Researcher: A lone tryptophan sits in a loop of our target, the peptidase C39 domain of the lactococcin-A transport/processing protein LcnC from Lactococcus lactis.

The target sequence is: QVDEMDCGCAALSMILKSYGTEKSLASLRLLAGTTIEGTSALGIKKAAEILEFSVQALRTDASLFEMKNAPYPFIAHVIKDQKYPHYYVITGANKNSVFIADPDPTIKMTKLSKEAFLSEWTGISLFL

The starting nanobody, numbered sequentially along its chain, is: QVQLQESGGGLVQPGGSLRLSCAASGFTSDDLNQSWVRQAPGEGREWVSTIFWSSGGTYYADSVEGRFTIARDNVKNTLYLLMDSLKSDDTAVYYCARNVVSGDLGVERYWGQGTQVTVSS

Computed backbone of the complex, before any changes:
């Protein structure tokens, strides 16, 4: 849907805003090479680098949430509902839950159980 | 070309055990994680367990933790689900799934065809 086409750029926008950088979604789509099929993780990385952020794409697992200085916020690539590629912004975690900002405007800020998040998480994450 | 094939399902009594296998062939891309997902009649798909390639970390749904064990054999390129203390609620078609790297930073997800597990007296 339209929301799925913008989720990568919306996720990036959320993180940039947390660092004090505001860019329109239109600008981010242009920098990321967004198409009607969405925004790739490579496109997100390239857009952030043009805006002078250092971005690392890593293969991660749940041991990330055990770190004392985990690098929140970061972008997680997921397969939502076992079917739809999507991006979440991960803002924190506690023992049982992962806190997310979902670019889908009908969901926004929520928490998932760690089991629910792990069921969807591909392991690809982007750190700015 | 790329194929995931489950086996080991069947009819078992409550309290019994089964081992499911998922043989993989044709994969040339790096593995990210492998999972078991099940679907009971008239219900949506339910995540069961995942093993991550990089760390070997294993994770389970609350409903199966302590009863099921996910494991992989990298030599045979086979994923397993060892199921103990089976209950009627475990009756479902069990699918294996694999997320692999596609291109630079992409991910591609593959599914098997499923194997039926039936737990009944």
């Amino acid at each position: 849907q339209v929301d799925e086409m913008d989720c990568g750029c919306a996720a990036l926008s959320m993180i940039l805003k947390s660092y004090g950088t505001e860019k329109s979604l239109a600008s981010l789509r242009l920098l990321a090479g967004t198409t009607i099929e969405g925004t790739s993780a490579l496109g997100i990385k390239k857009a952030a680098e043009i805006l002078e952020f250092s971005v690392q794409a890593l293969r991660t697992d749940a041991s990330l949430f055990e770190m004392k200085n985990a690098p929140y916020p970061f972008i997680a690539h997921v397969i939502k509902d076992q079917k739809y590629p999507h991006y979440y912004v991960i803002t924190g975690a506690n023992k049982n839950s992962v806190f997310i900002a979902d670019p889908d405007p009908t969901i926004k800020m929520t928490k998932l159980s760690k089991e629910a998040f792990l069921s969807e998480w591909t392991g690809i994450s982007l750190f700015l | 070309q790329v194929q995931l094939q489950e086996s080991g399902g069947g009819l078992v009594q409550p309290g019994g055990s089964l081992r499911l296998s998922c043989a993989a062939s044709g994969f040339t891309s790096d593995d990210l994680n492998q999972s078991w997902v099940r679907q009971a009649p008239g219900e949506g798909r339910e995540w069961v367990s995942t093993i991550f390639w990089s760390s070997g970390g294993t994770y389970y749904a609350d409903s199966v933790e302590g009863r099921f064990t996910i494991a992989r054999d990298n030599v045979k390129n086979t994923l397993y689900l060892l199921m103990d203390s089976l209950k009627s609620d475990d009756t479902a078609v069990y699918y294996c799934a694999r997320n692999v790297v596609s291109g630079d930073l992409g991910v591609e997800r593959y599914w098997g065809q499923g194997t039926q597990v039936t737990v009944s007296s």

Modeller: Every structure and binding effect here comes from computational prediction, not measurement. Each design is compared with the template, the best one so far.

Researcher: Would N99L+L105V, in CDR3, make a stronger or a weaker candidate?

Modeller: Weaker, the prediction suggests. Neither this design nor the starting nanobody is placed reliably on the target, so contacts cannot explain why. The template stays.

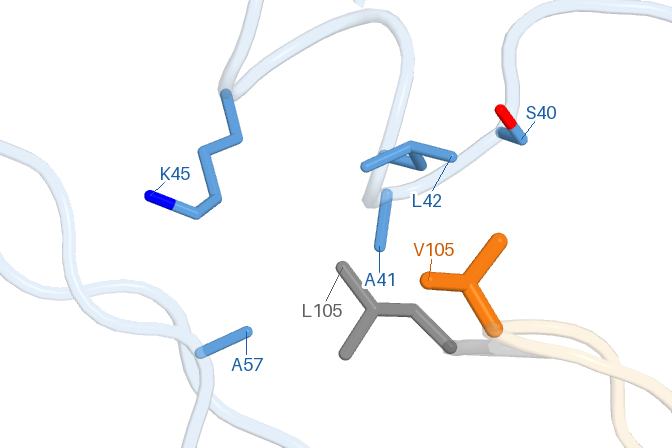
L105V near target S40, A41 and L42, with the old side chain gray, the new one orange and target residues blue. Dashes in these pictures mark polar contacts in a single prediction; the text counts only contacts that most of the models share.

Researcher: If S54E were the only difference, would binding remain the same?

Modeller: No, it is predicted to increase. The nanobody now has a credible pose, with E54 in CDR2 against target R59. Glutamate's reach and negative charge plausibly suit that arginine. This becomes the template.

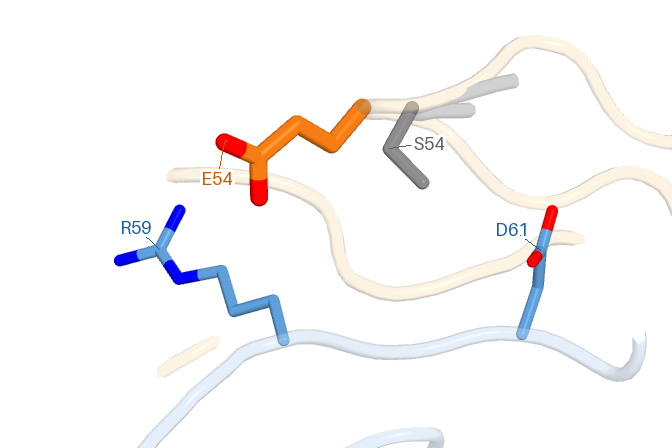
S54E with target R59 and D61.

Researcher: Is F52Y+L105F+R109E likely to gain or lose affinity?

Modeller: It is expected to lose a great deal. In the template, binder F52 meets target D61 and G123, binder L105 meets target A41, L42 and A57, and binder R109 hydrogen-bonds to target Q82. With two larger side chains and a reversed charge, no dependable pose remains. The blame cannot be divided, and all three are dropped.

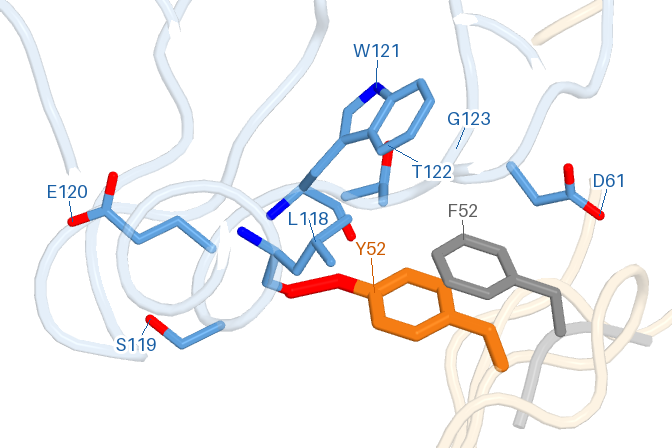
F52Y with target D61, W121 and G123.

Researcher: Which better describes N33K+N99D, stronger than the template or weaker?

Modeller: A stronger predicted binder, so both carry forward. In CDR1, N33 hydrogen-bonds to the backbone of target W121 and T122, whereas K33 reaches that of L118 and W121. Lysine's amine may suit carbonyls exposed where the target helix ends. Binder position 99 only grazes the target either way, but this design cannot separate the two effects.

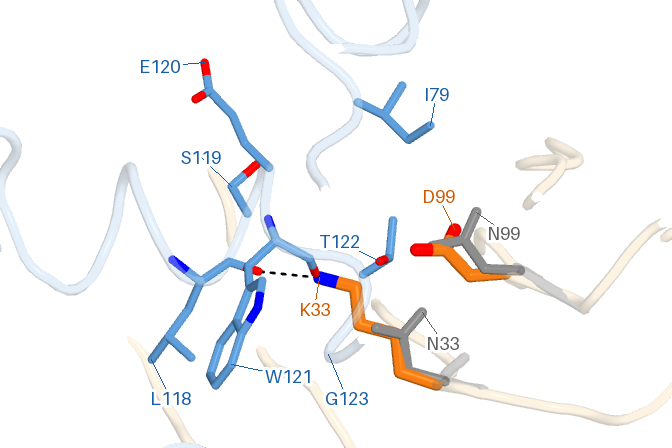
N33K+N99D with target L118, W121 and T122.

Researcher: Does F52K+L105M+V107N improve binding?

Modeller: No, predicted binding is far worse, and the template stands. Binder F52 lies against target D61, L118 and W121, binder L105 against target A41 and L42, and binder V107 against target H77 and T122. The mutant has no reliable placement, perhaps because two of these hydrophobic side chains become polar.

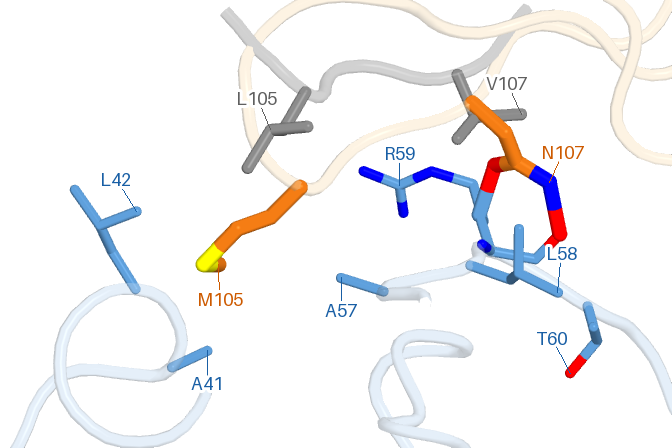
L105M+V107N near target A41, L42 and R59, with the old binder laid onto the new pose.

Researcher: Would R109L be a stronger or a weaker candidate?

Modeller: Neither; it is modelled as equivalent and is not kept. In CDR3, arginine's hydrogen bonds to target Q82 and the S119 backbone disappear, while leucine rests against target I79 and Q82. Binder R45 picks up a bond to that glutamine, which may compensate.

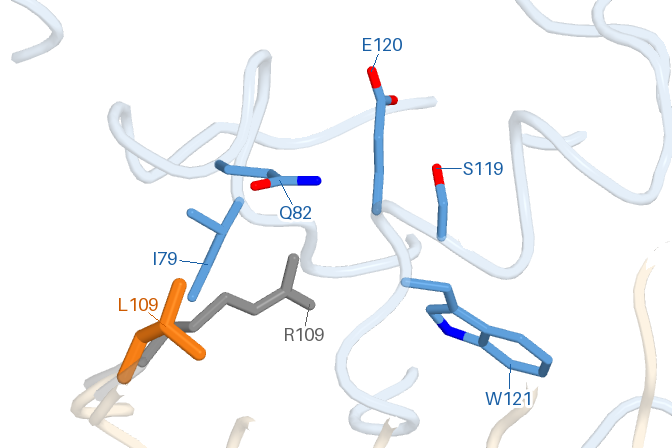
R109L with target I79, Q82 and S119.

Researcher: With only S29G+G103E+G106R changed, would binding stay the same?

Modeller: No, computed binding increases, and all three join the template. Binder position 29, in CDR1, makes no lasting contact either way. In CDR3, where neither glycine held a contact, E103 brushes target L42 and R106 lies against target S40. That added surface may help, though no single mutation can take credit.

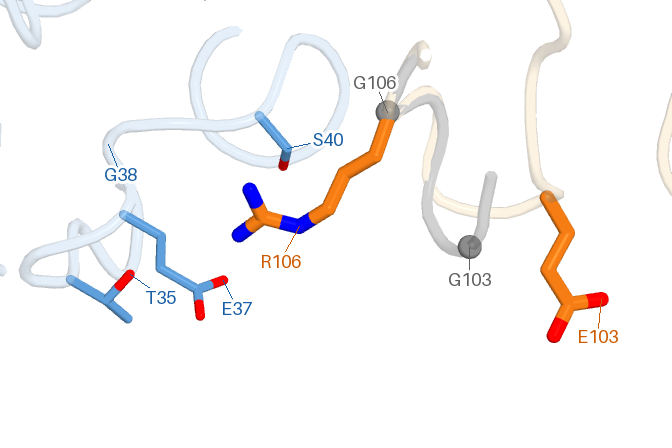
G103E+G106R with target T35, E37, G38 and S40.

Researcher: Assess whether W53I+S102D gains or loses affinity.

Modeller: It is predicted to gain, and becomes the template. Neither CDR2 position 53 nor CDR3 position 102 touches the target consistently, before or after. Binder F52 gains contact with target G123, but the contacts offer no clear explanation.

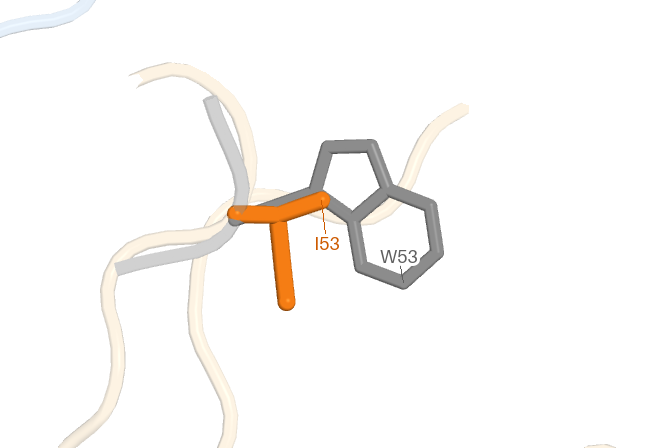
W53I, with no target residue close enough to draw.

Researcher: Is V101Q+V107H better described as a stronger binder or a weaker one?

Modeller: A far weaker one in the prediction, so it is discarded. Binder V101 only skims target R59, while Q101 hydrogen-bonds to it. Binder H107 keeps valine's contacts with target H77 and T122, bonds to H77 and reaches I124. These extra contacts do not explain the loss, though burying polar groups may cost more than their bonds repay.

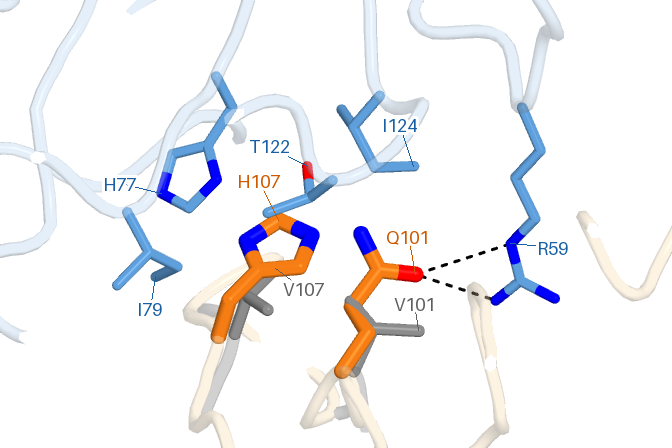
V101Q+V107H with target R59, H77, T122 and I124.

Researcher: Does V107F alone improve binding?

Modeller: No, it makes modelled binding far worse. The ring retains target H77 but trades T122 for I124, while binder L105 and R106 lose their hold on target S40, A41 and L42. The extra bulk probably displaces this stretch of CDR3. Valine stays.

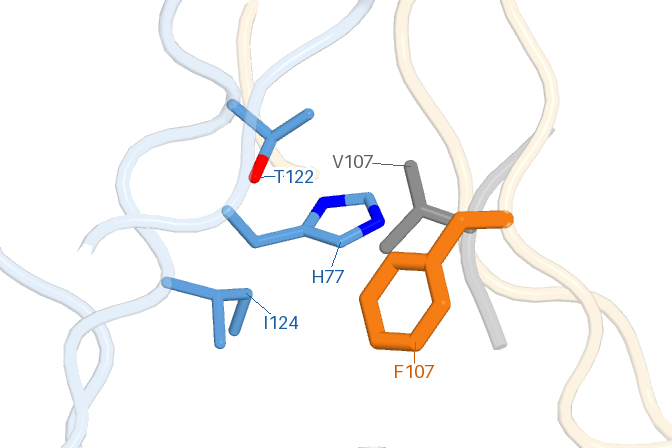
V107F with target H77, T122 and I124.

Researcher: Would E54Y+Y59W, in CDR2, be a stronger or a weaker candidate?

Modeller: Weaker, it seems from the prediction, and neither is kept. Binder position 54 still meets target R59, now without a complementary charge. Binder W59 preserves tyrosine's packing but loses its hydrogen bonds to target D61 and the backbone of A62 and S63. Either the missing charge or the missing hydroxyl could matter.

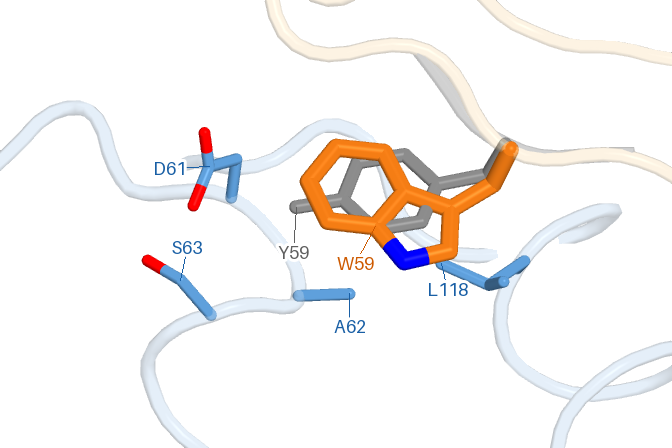
Y59W with target D61, A62, S63 and L118.

Researcher: If D99L+R109M were the only difference, would binding remain the same?

Modeller: Yes, it is expected to stay about level, leaving the template unchanged. Binder D99 hardly reaches the target, whereas L99 settles against target I79 and T122. Binder M109 also touches I79 but gives up arginine's hydrogen bonds. New hydrophobic packing may offset the lost polar contacts.

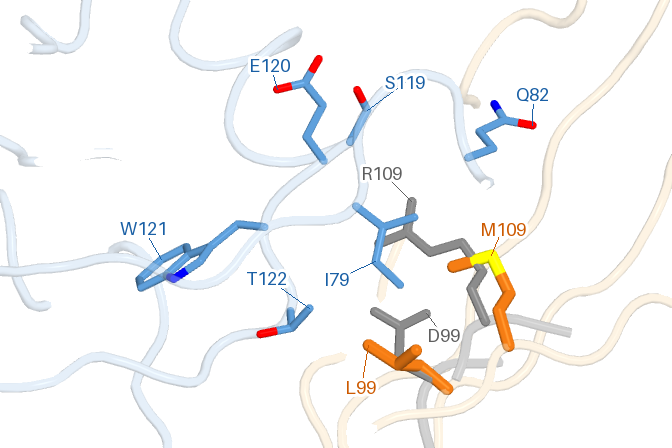
D99L+R109M with target I79, Q82 and T122.

Researcher: Is K33R+D99N+R106W likely to gain or lose affinity?

Modeller: The predicted loss is large, so none carries forward. Binder R33 keeps lysine's backbone bonds to target L118 and W121 but misses S119. Binder position 99 stays marginal, and W106 spreads from target S40 onto E37 and T39. Arginine's broad tip may fit the helix end poorly, but the mutations are confounded.

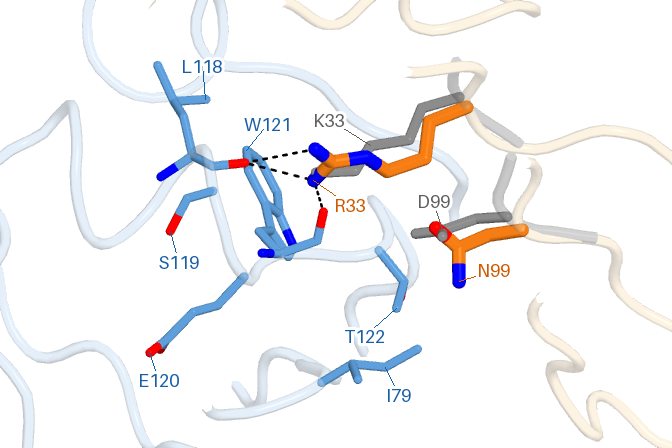
K33R+D99N with target L118, S119, W121 and T122.

Researcher: Which describes D30N+E103G+R109L, stronger or weaker?

Modeller: Neither; computed binding is about equal, and the template remains. Binder N30 loses aspartate's salt bridge to target R59, and binder position 103 still just brushes target L42. Binder L109 exchanges hydrogen bonds for packing on target Q82. These charges appear dispensable together, unless opposing effects cancel.

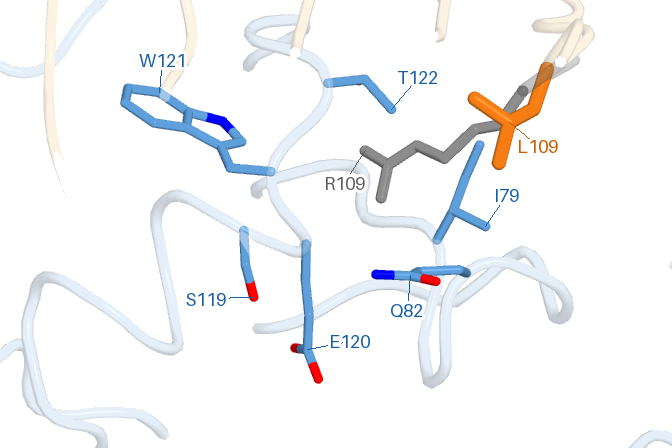
R109L with target I79, Q82, S119 and E120.

Researcher: Does K33S improve binding?

Modeller: No, predicted binding becomes far worse. Binder K33 bonds to the backbone of target L118, S119 and W121 and leans on T122. With serine, no trustworthy pose emerges, presumably because it is too short to reach those backbone groups. Lysine stays.

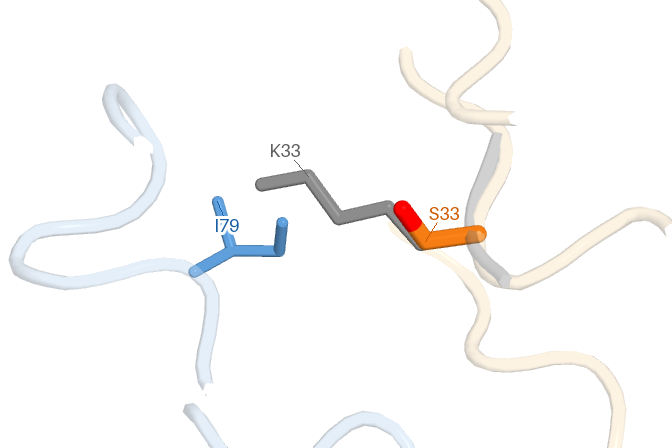
K33S near target I79, with the old binder laid onto the new pose.

Researcher: Which design is best overall?

Modeller: The one carrying S29G+N33K+W53I+S54E+N99D+S102D+G103E+G106R. It is predicted to bind far better than the start, with moderate confidence in its interface.

Its sequence is: QVQLQESGGGLVQPGGSLRLSCAASGFTGDDLKQSWVRQAPGEGREWVSTIFIESGGTYYADSVEGRFTIARDNVKNTLYLLMDSLKSDDTAVYYCARDVVDEDLRVERYWGQGTQVTVSS

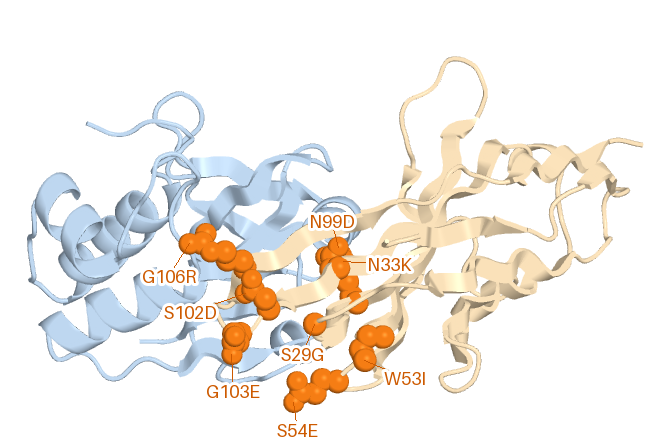
The final complex, with the target pale blue, the binder pale orange and side chains that differ from the start as orange spheres.

Researcher: What does this target want from a binder?

Modeller: The predictions most clearly favor lysine at binder position 33, reaching the backbone around target W121, and a compact valine at 107, against target H77 and T122. Glutamate is preferred to serine at binder position 54, beside target R59.

Combined mutations point more tentatively to hydrophobic binder residues F52 and L105, facing target L118 and L42 respectively, and to binder Y59 for hydrogen bonds around target D61. Binder position 109 is more forgiving, accepting arginine, leucine or, alongside D99L, methionine against target I79.

The predictions argue against shortening binder K33, enlarging V107 or making the hydrophobic contact residues polar, even when a replacement adds contacts.